Variants of an antibody Fv against DNA damage-inducible protein I

The starting design was an antibody Fv modelled against DNA damage-inducible protein I, where it sat across two loops and a neighbouring helix.

Target: MRIEVSIAKTTALPSGALEALNNELSRRIDQQFPAKPSQVTVRFATANNLSVIGGLKEDKDRISEILQETWESADDWFIHDVP

Starting design: VH: EVQLVESGGGLVQPGGSLRLSCAASGFTFKDFFMNWVRQAPGKGLEWVGEIENEELSYTTHYAESVKGRFTISRDDSKNSLYLQMNSLKTEDTAVYYCARTGQEFDPKKGGLVYNEPWGQGTTVTVSS VL: DIVMTQTPLSLSVTPGQPASISCKSSQSVVYSDGITLLNWVLQKPGQSPQRLIYEVSNRVSGVPDRFSGSGSGTDFTLKISRVEAEDVGVYYCMQNLDGYTFGQGTKLEIK

Backbone model:
Amino acid sequence: MRIEVSIAKTTALPSGALEALNNELSRRIDQQFPAKPSQVTVRFATANNLSVIGGLKEDKDRISEILQETWESADDWFIHDVP
Amino acid sequence: EVQLVESGGGLVQPGGSLRLSCAASGFTFKDFFMNWVRQAPGKGLEWVGEIENEELSYTTHYAESVKGRFTISRDDSKNSLYLQMNSLKTEDTAVYYCARTGQEFDPKKGGLVYNEPWGQGTTVTVSS
Amino acid sequence: DIVMTQTPLSLSVTPGQPASISCKSSQSVVYSDGITLLNWVLQKPGQSPQRLIYEVSNRVSGVPDRFSGSGSGTDFTLKISRVEAEDVGVYYCMQNLDGYTFGQGTKLEIK
Repeated sequence: MRIEVSIAKTTALPSGALEALNNELSRRIDQQFPAKPSQVTVRFATANNLSVIGGLKEDKDRISEILQETWESADDWFIHDVP
Repeated sequence: EVQLVESGGGLVQPGGSLRLSCAASGFTFKDFFMNWVRQAPGKGLEWVGEIENEELSYTTHYAESVKGRFTISRDDSKNSLYLQMNSLKTEDTAVYYCARTGQEFDPKKGGLVYNEPWGQGTTVTVSS
Repeated sequence: DIVMTQTPLSLSVTPGQPASISCKSSQSVVYSDGITLLNWVLQKPGQSPQRLIYEVSNRVSGVPDRFSGSGSGTDFTLKISRVEAEDVGVYYCMQNLDGYTFGQGTKLEIK
């Protein structure tokens, strides 16, 4: 599966936040889909978006939930000490 | 508390120049995109332009009505936003607002939220 | 620039009654990923503008559920199911696909 996450460019985030999100999202997706190879890309774009390529329709729904859960638990991965 | 305070407005003749400033406080100014918006007397809002943050190389965008005449800049070390206005026309008469736009992470909500404060505005009058 | 056209430009509404504001864009406001970058903004008297709705129909956190947005293509609508006294002000539709462009504004008043 190829997972592409776009974050609106206007979103104010500390330096390194997109890389931190990419790493945590990759970790959670690998845990939920251990039998399916995945590649996660997080980047700035004009709008927020989630695109899932090479999976089932239910896979996109579950990945969307994982993304929301990842934001809701930002204290676990979104730390001030990011280099 | 977040504050944005515009200054530098005044009376100027057509063809003249004026420089507006916006002093920011209470937030991490360098992380945000900043905008200028104006409102002519008795009219609606008109976007003037935008400057992106350092991560996006301070890229600027302008409304067609001001392109080539106005220049937006920022100084992150002084938490300040600027608007250089050249070749002023009578139709540039307005209250000019600086505005912080976009989402930010809110720890209480566990997600991205809109919190988009504006300043009180500074008045520019272009008249003979 | 993308031109945004609102109708009506003024509304006078009895409290508790519905209100509806239309917005038409001069061209598509859909981004390449299919997301429609159409927003509704309210400027209450003496206050700075605040975003109510983003991406056609998503309410900003804290905005009451009596506000709803709908539409597609170039035609969009903001509805207020039951107007309250605190809803008075000027409502703008706004696109943010290519710069920012506001409609002319719709002034909402209480009868």

All structures and outcomes were computed, so "stronger" and "weaker" describe the predicted quality of an interface, untested by experiment. Binder residues are marked VH or VL and numbered sequentially along each chain, not by an antibody scheme.

On one target loop, VH F32 lay against A12, VH F33 against K9 and T10, and VH L56 against K9. VH Q103 linked the two loops, hydrogen bonding to target N48 and, backbone to backbone, to target A12. At the helix, VH F105 rested on target W71 and A74, VH L112 spanned target T11 and W71, and VH G110 made a backbone hydrogen bond with target E72. Around the second loop, VL Y31, D33 and I35 met target T46, N49 and A47, respectively. Each step was made on the current lead and compared with it, and only improvements were carried forward.

1. VL Y31→Q gave a predicted loss. The tyrosine, in CDR-L1, had rested against target T46. The variant could not be placed reliably, so it is only an inference that glutamine failed to replace the ring's contribution.

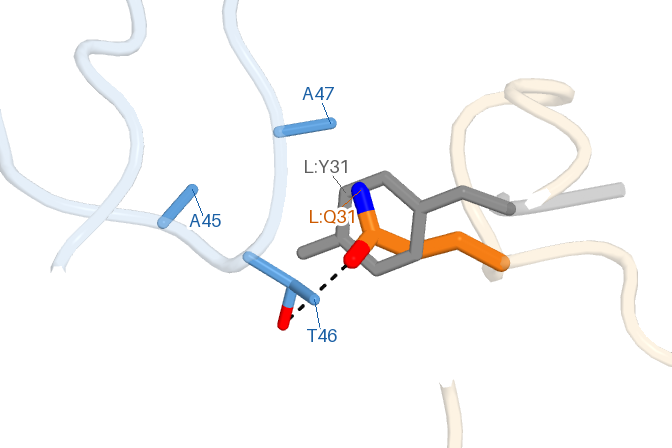
VL Y31→Q is shown beside target A45, T46 and A47, with the old side chain gray, the new one orange and the target residues blue. Dashes in these pictures mark polar contacts in a single prediction; the text goes by what most predictions agree on, which may be fewer bonds.

2. VL I35→R was expected to make a much weaker binder. This CDR-L1 isoleucine had covered target A47, and the arginine variant had no dependable pose. A long, charged side chain may be a poor partner for alanine's small nonpolar surface.

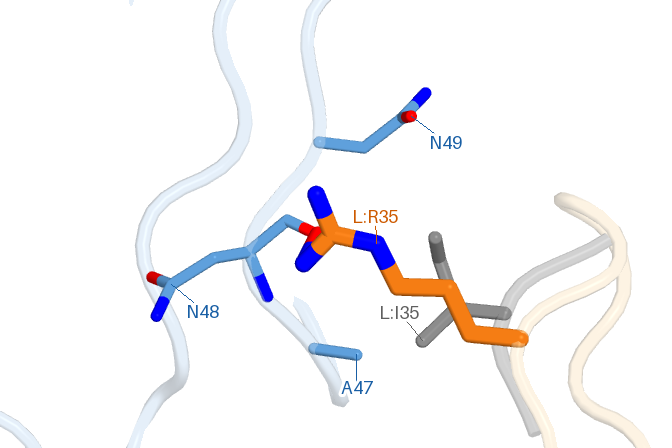
VL I35→R is shown with target A47, N48 and N49.

3. VH D31→G produced a predicted loss. The CDR-H1 aspartate had only grazed target A12, L13 and P14, and the variant's placement was uncertain. Such light contacts explain little, though glycine may have made the binder's loop more flexible.

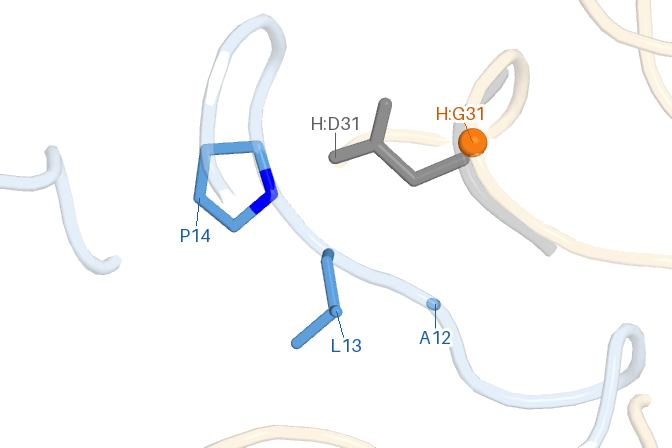
VH D31→G appears next to target A12, L13 and P14.

4. VH L56→F brought a predicted gain and became the current lead. In CDR-H2, leucine had contacted target K9, whereas phenylalanine kept that contact and also reached target F44 on a strand. The larger ring probably helped by joining the lysine's hydrocarbon stem and an aromatic neighbour in one patch.

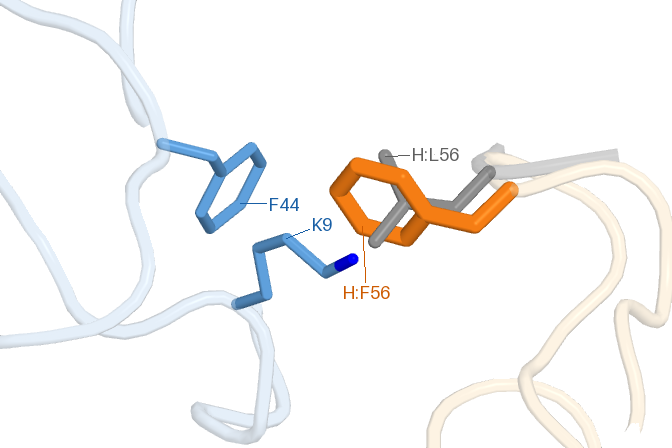
VH L56→F is drawn with target K9 and F44.

5. VH F33→W left predicted binding about the same and was not kept. Tryptophan lay against target K9 and T10 as the CDR-H1 phenylalanine had, but the current lead's salt bridge between VH E52 and target K9 disappeared. Any benefit from the larger ring may have been offset by that loss.

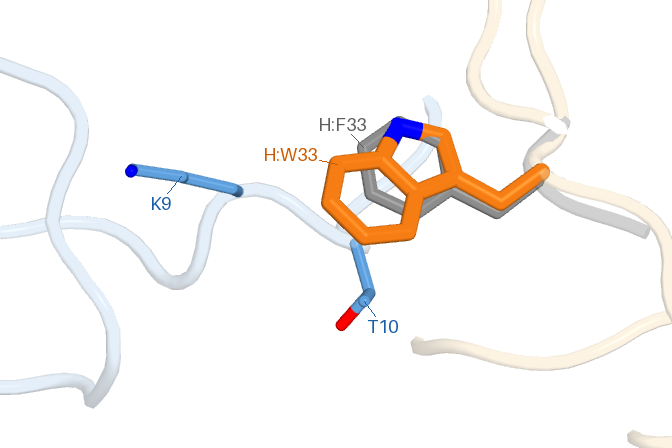
VH F33→W is shown against target K9 and T10.

6. VH T28→S made no appreciable difference to the prediction, and threonine stayed. This CDR-H1 residue had brushed target D81 and P83, near the C terminus, while serine held no consistent contact. The threonine's methyl group appeared to matter little.

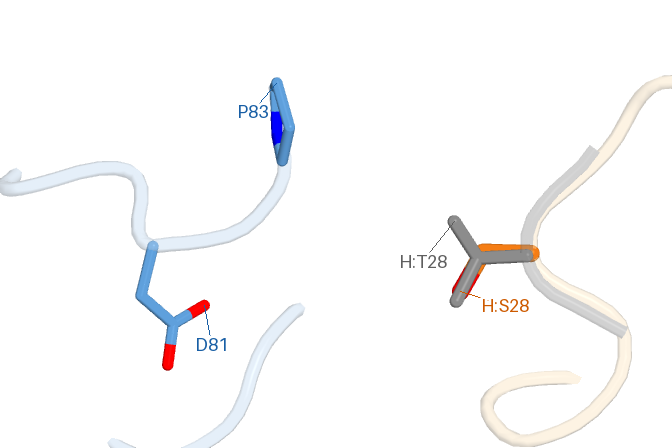
VH T28→S appears near target D81 and P83.

7. VH F105→L + VH G110→P caused a large predicted loss. In the current lead's CDR-H3, the phenylalanine lay against target W71, A74, F78 and H80, and the glycine bonded to the backbone of target E72. No reliable pose emerged for the variant. Leucine offers less surface, while proline restricts the backbone and lacks an amide hydrogen, so either change or both could have been responsible.

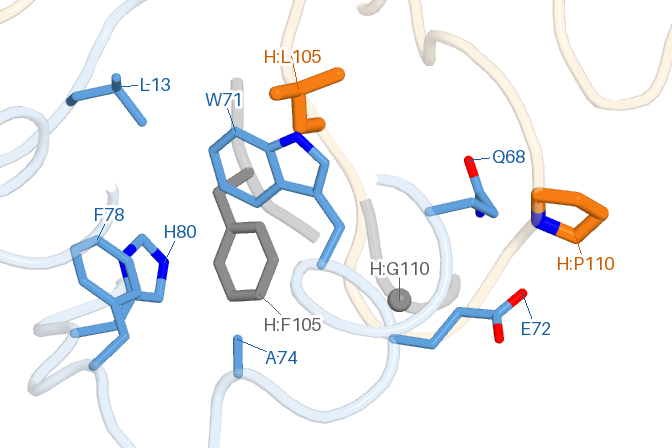
VH F105→L + VH G110→P is laid onto the earlier design's pose, among target residues including W71, E72, A74, F78 and H80.

8. With VH G111→K, the design was expected to be a stronger binder, and it became the current lead. The CDR-H3 glycine had made glancing contact with target W71. Lysine found no lasting target partner, and the backbone bond between VH G110 and target E72 was lost. The contacts do not explain the gain, although an effect on loop shape is possible.

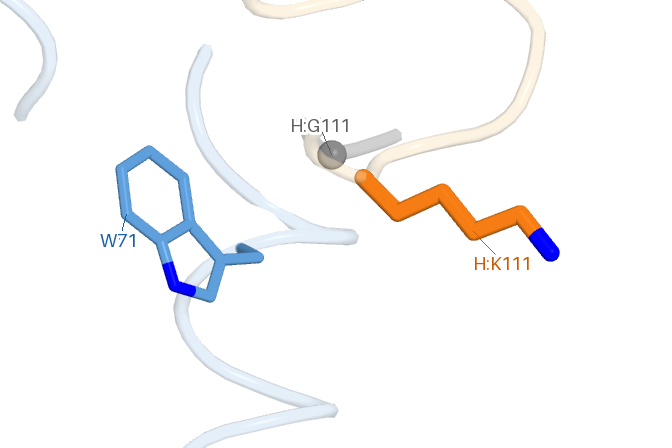
VH G111→K is shown near target W71.

9. VH G110→T led to a large predicted loss. By now this glycine only skimmed target W71 and E72, yet the threonine variant could not be positioned with confidence. CDR-H3 may need glycine's small size or backbone freedom beside the helix, which would also fit the proline-containing variant in step 7.

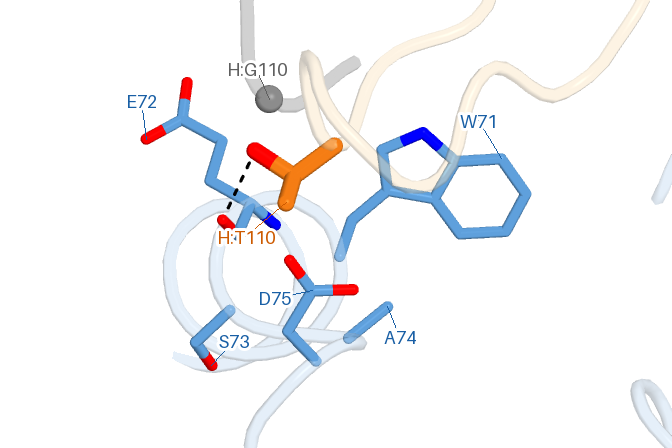
VH G110→T is drawn beside the target stretch from W71 to D75.

10. VH Q103→K was expected to yield a far weaker binder. Lysine preserved this CDR-H3 position's backbone bond with target A12 but lost the hydrogen bond to target N48. Glutamine's neutral amide can both donate and accept hydrogen bonds, and probably suited the asparagine better than a charged amine did.

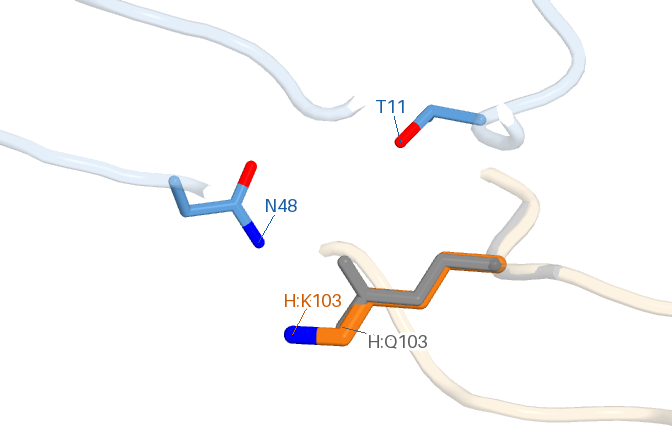
VH Q103→K appears with target T11 and N48.

11. For VH Q103→Y, the predicted loss was large. Tyrosine kept the backbone bond with target A12, added one with target T10 and pressed against target A8 and T11. Like lysine, however, it lacked the bond to target N48. The new contacts apparently could not substitute for a well-fitted amide between the loops.

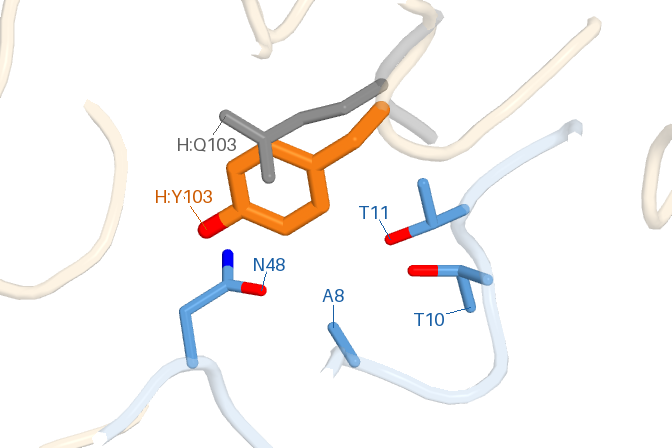
VH Q103→Y is shown among target A8, T10, T11 and N48.

12. VH F32→W + VL V29→L gave a predicted gain, and both changes entered the current lead. In CDR-H1, tryptophan rested on target A12 as phenylalanine had, while neither residue at VL 29, in CDR-L1, steadily touched the target. VH D31 also came close to target D81, a normally unfavourable pairing of negative charges. Broader cover of the alanine or better support within the binder may have helped, but neither change was tested alone.

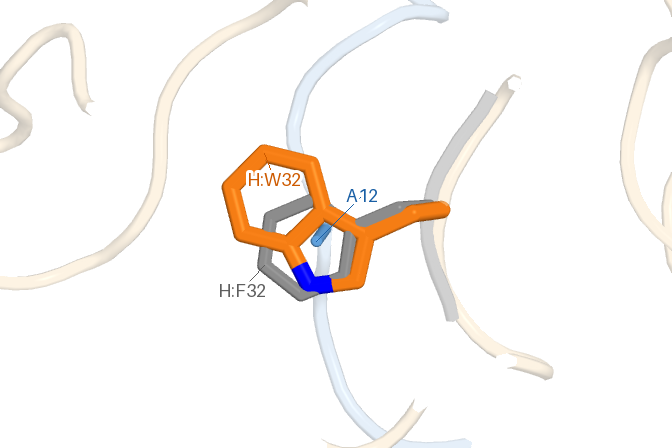
VH F32→W is drawn against target A12.

13. VH W32→V + VH F105→W was expected to make a weaker binder. Valine scarcely reached target A12, whereas the new CDR-H3 tryptophan retained contact with target W71 and A74. Reduced packing in CDR-H1 is a plausible cause, though a cost from the bulkier ring at VH 105 could not be excluded.

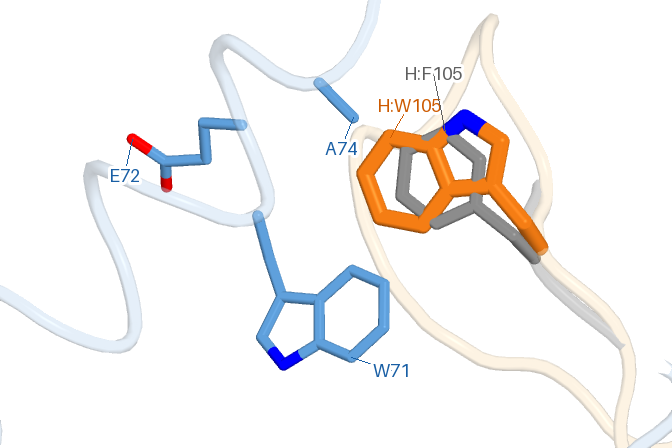
VH F105→W is shown with target W71, E72 and A74.

14. VH L112→V resulted in a large predicted loss. The CDR-H3 leucine had bridged target T11 and W71, but the shorter valine reached only the latter. VH Q103 gained a backbone bond with target T10, and VH D31 no longer sat close to target D81, yet these did not compensate. Leucine's reach from loop to helix therefore seemed important.

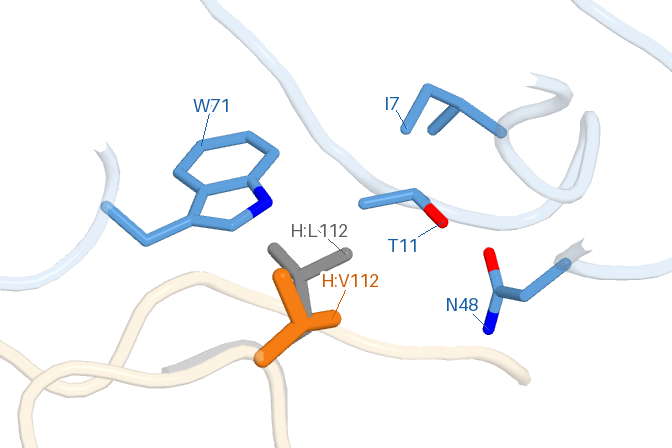
VH L112→V appears among target I7, T11, N48 and W71.

15. After VH F56→D + VH F105→Q, the design was expected to be a much weaker binder. The first ring had covered target K9 and F44, and the second target W71 and A74. The variant had no trustworthy placement. Polar side chains probably matched these largely nonpolar surfaces poorly, although their separate costs remained unknown.

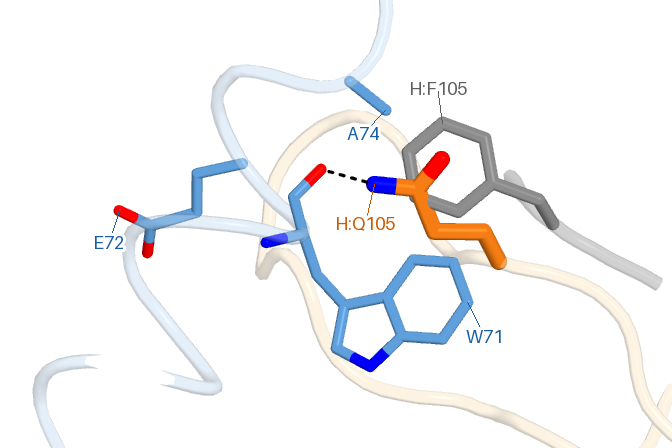
VH F105→Q is drawn beside target W71, E72 and A74.

16. VL Y31→D was predicted to be roughly neutral and was not carried forward. Tyrosine's packing against target T46 and A47 gave way to a hydrogen bond with T46. VL D33 gained a salt bridge with target R43, while VL I35 lost contact with target N49. The polar interactions may have balanced the lost packing, so the glutamine result in step 1 did not mean a ring was essential.

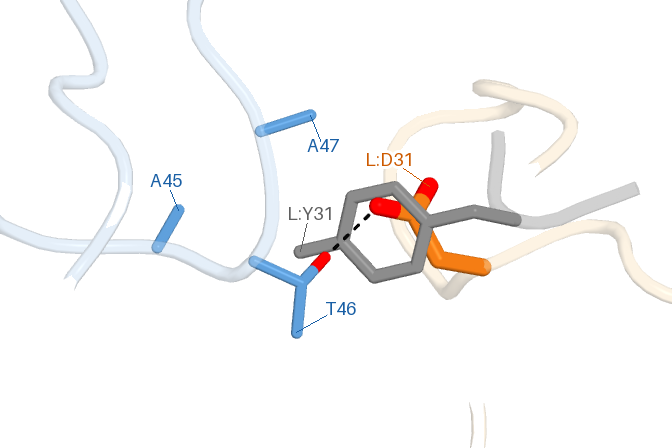
VL Y31→D is shown next to target A45, T46 and A47.

17. VH F56→Y came with a predicted loss. Tyrosine still lay against target K9 and F44, but VH D31 lost its packing against target A12. The added hydroxyl may have been awkward to accommodate or shifted the fit, though the local contacts offered no clear explanation.

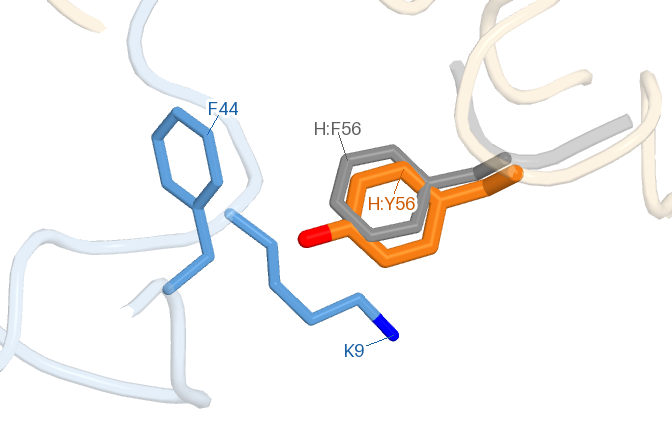
VH F56→Y appears with target K9 and F44.

The best design overall was the one from step 12, carrying VH F32→W + VH L56→F + VH G111→K + VL V29→L. Its interface was modelled with confidence, and it was expected to be a far stronger binder than the start.

Final design: VH: EVQLVESGGGLVQPGGSLRLSCAASGFTFKDWFMNWVRQAPGKGLEWVGEIENEEFSYTTHYAESVKGRFTISRDDSKNSLYLQMNSLKTEDTAVYYCARTGQEFDPKKGKLVYNEPWGQGTTVTVSS VL: DIVMTQTPLSLSVTPGQPASISCKSSQSLVYSDGITLLNWVLQKPGQSPQRLIYEVSNRVSGVPDRFSGSGSGTDFTLKISRVEAEDVGVYYCMQNLDGYTFGQGTKLEIK

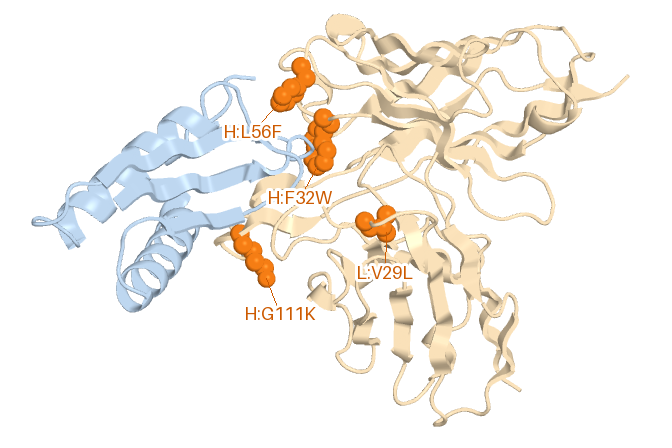
The whole final complex is shown with the target pale blue, the binder pale orange and the side chains that differ from the start as orange spheres.

Against this target, the predictions favoured aromatic and nonpolar packing around a specific polar contact. That contact came from glutamine at VH 103, linking target N48 to the backbone of target A12. Leucine at VH 112 bridged target T11 and W71, and phenylalanine at VH 56 covered target K9 and F44, alongside the salt bridge from VH E52 to the same lysine. The best design also placed tryptophan at VH 32 on target A12 and phenylalanine at VH 105 on target W71 and A74, though both positions were changed only in pairs. Isoleucine was preferred to arginine at VL 35, over target A47. Glycine at VH 110 and lysine at VH 111 were favoured despite little direct contact, while VH 33 accepted phenylalanine or tryptophan and VL 31 accepted tyrosine or aspartate.

The predictions argued most strongly against lysine or tyrosine at VH 103, shortening VH 112, enlarging VH 110, arginine at VL 35, and making VH 56 and VH 105 polar together. Tyrosine at VH 56, glycine at VH 31 and glutamine at VL 31 carried smaller but clear predicted costs.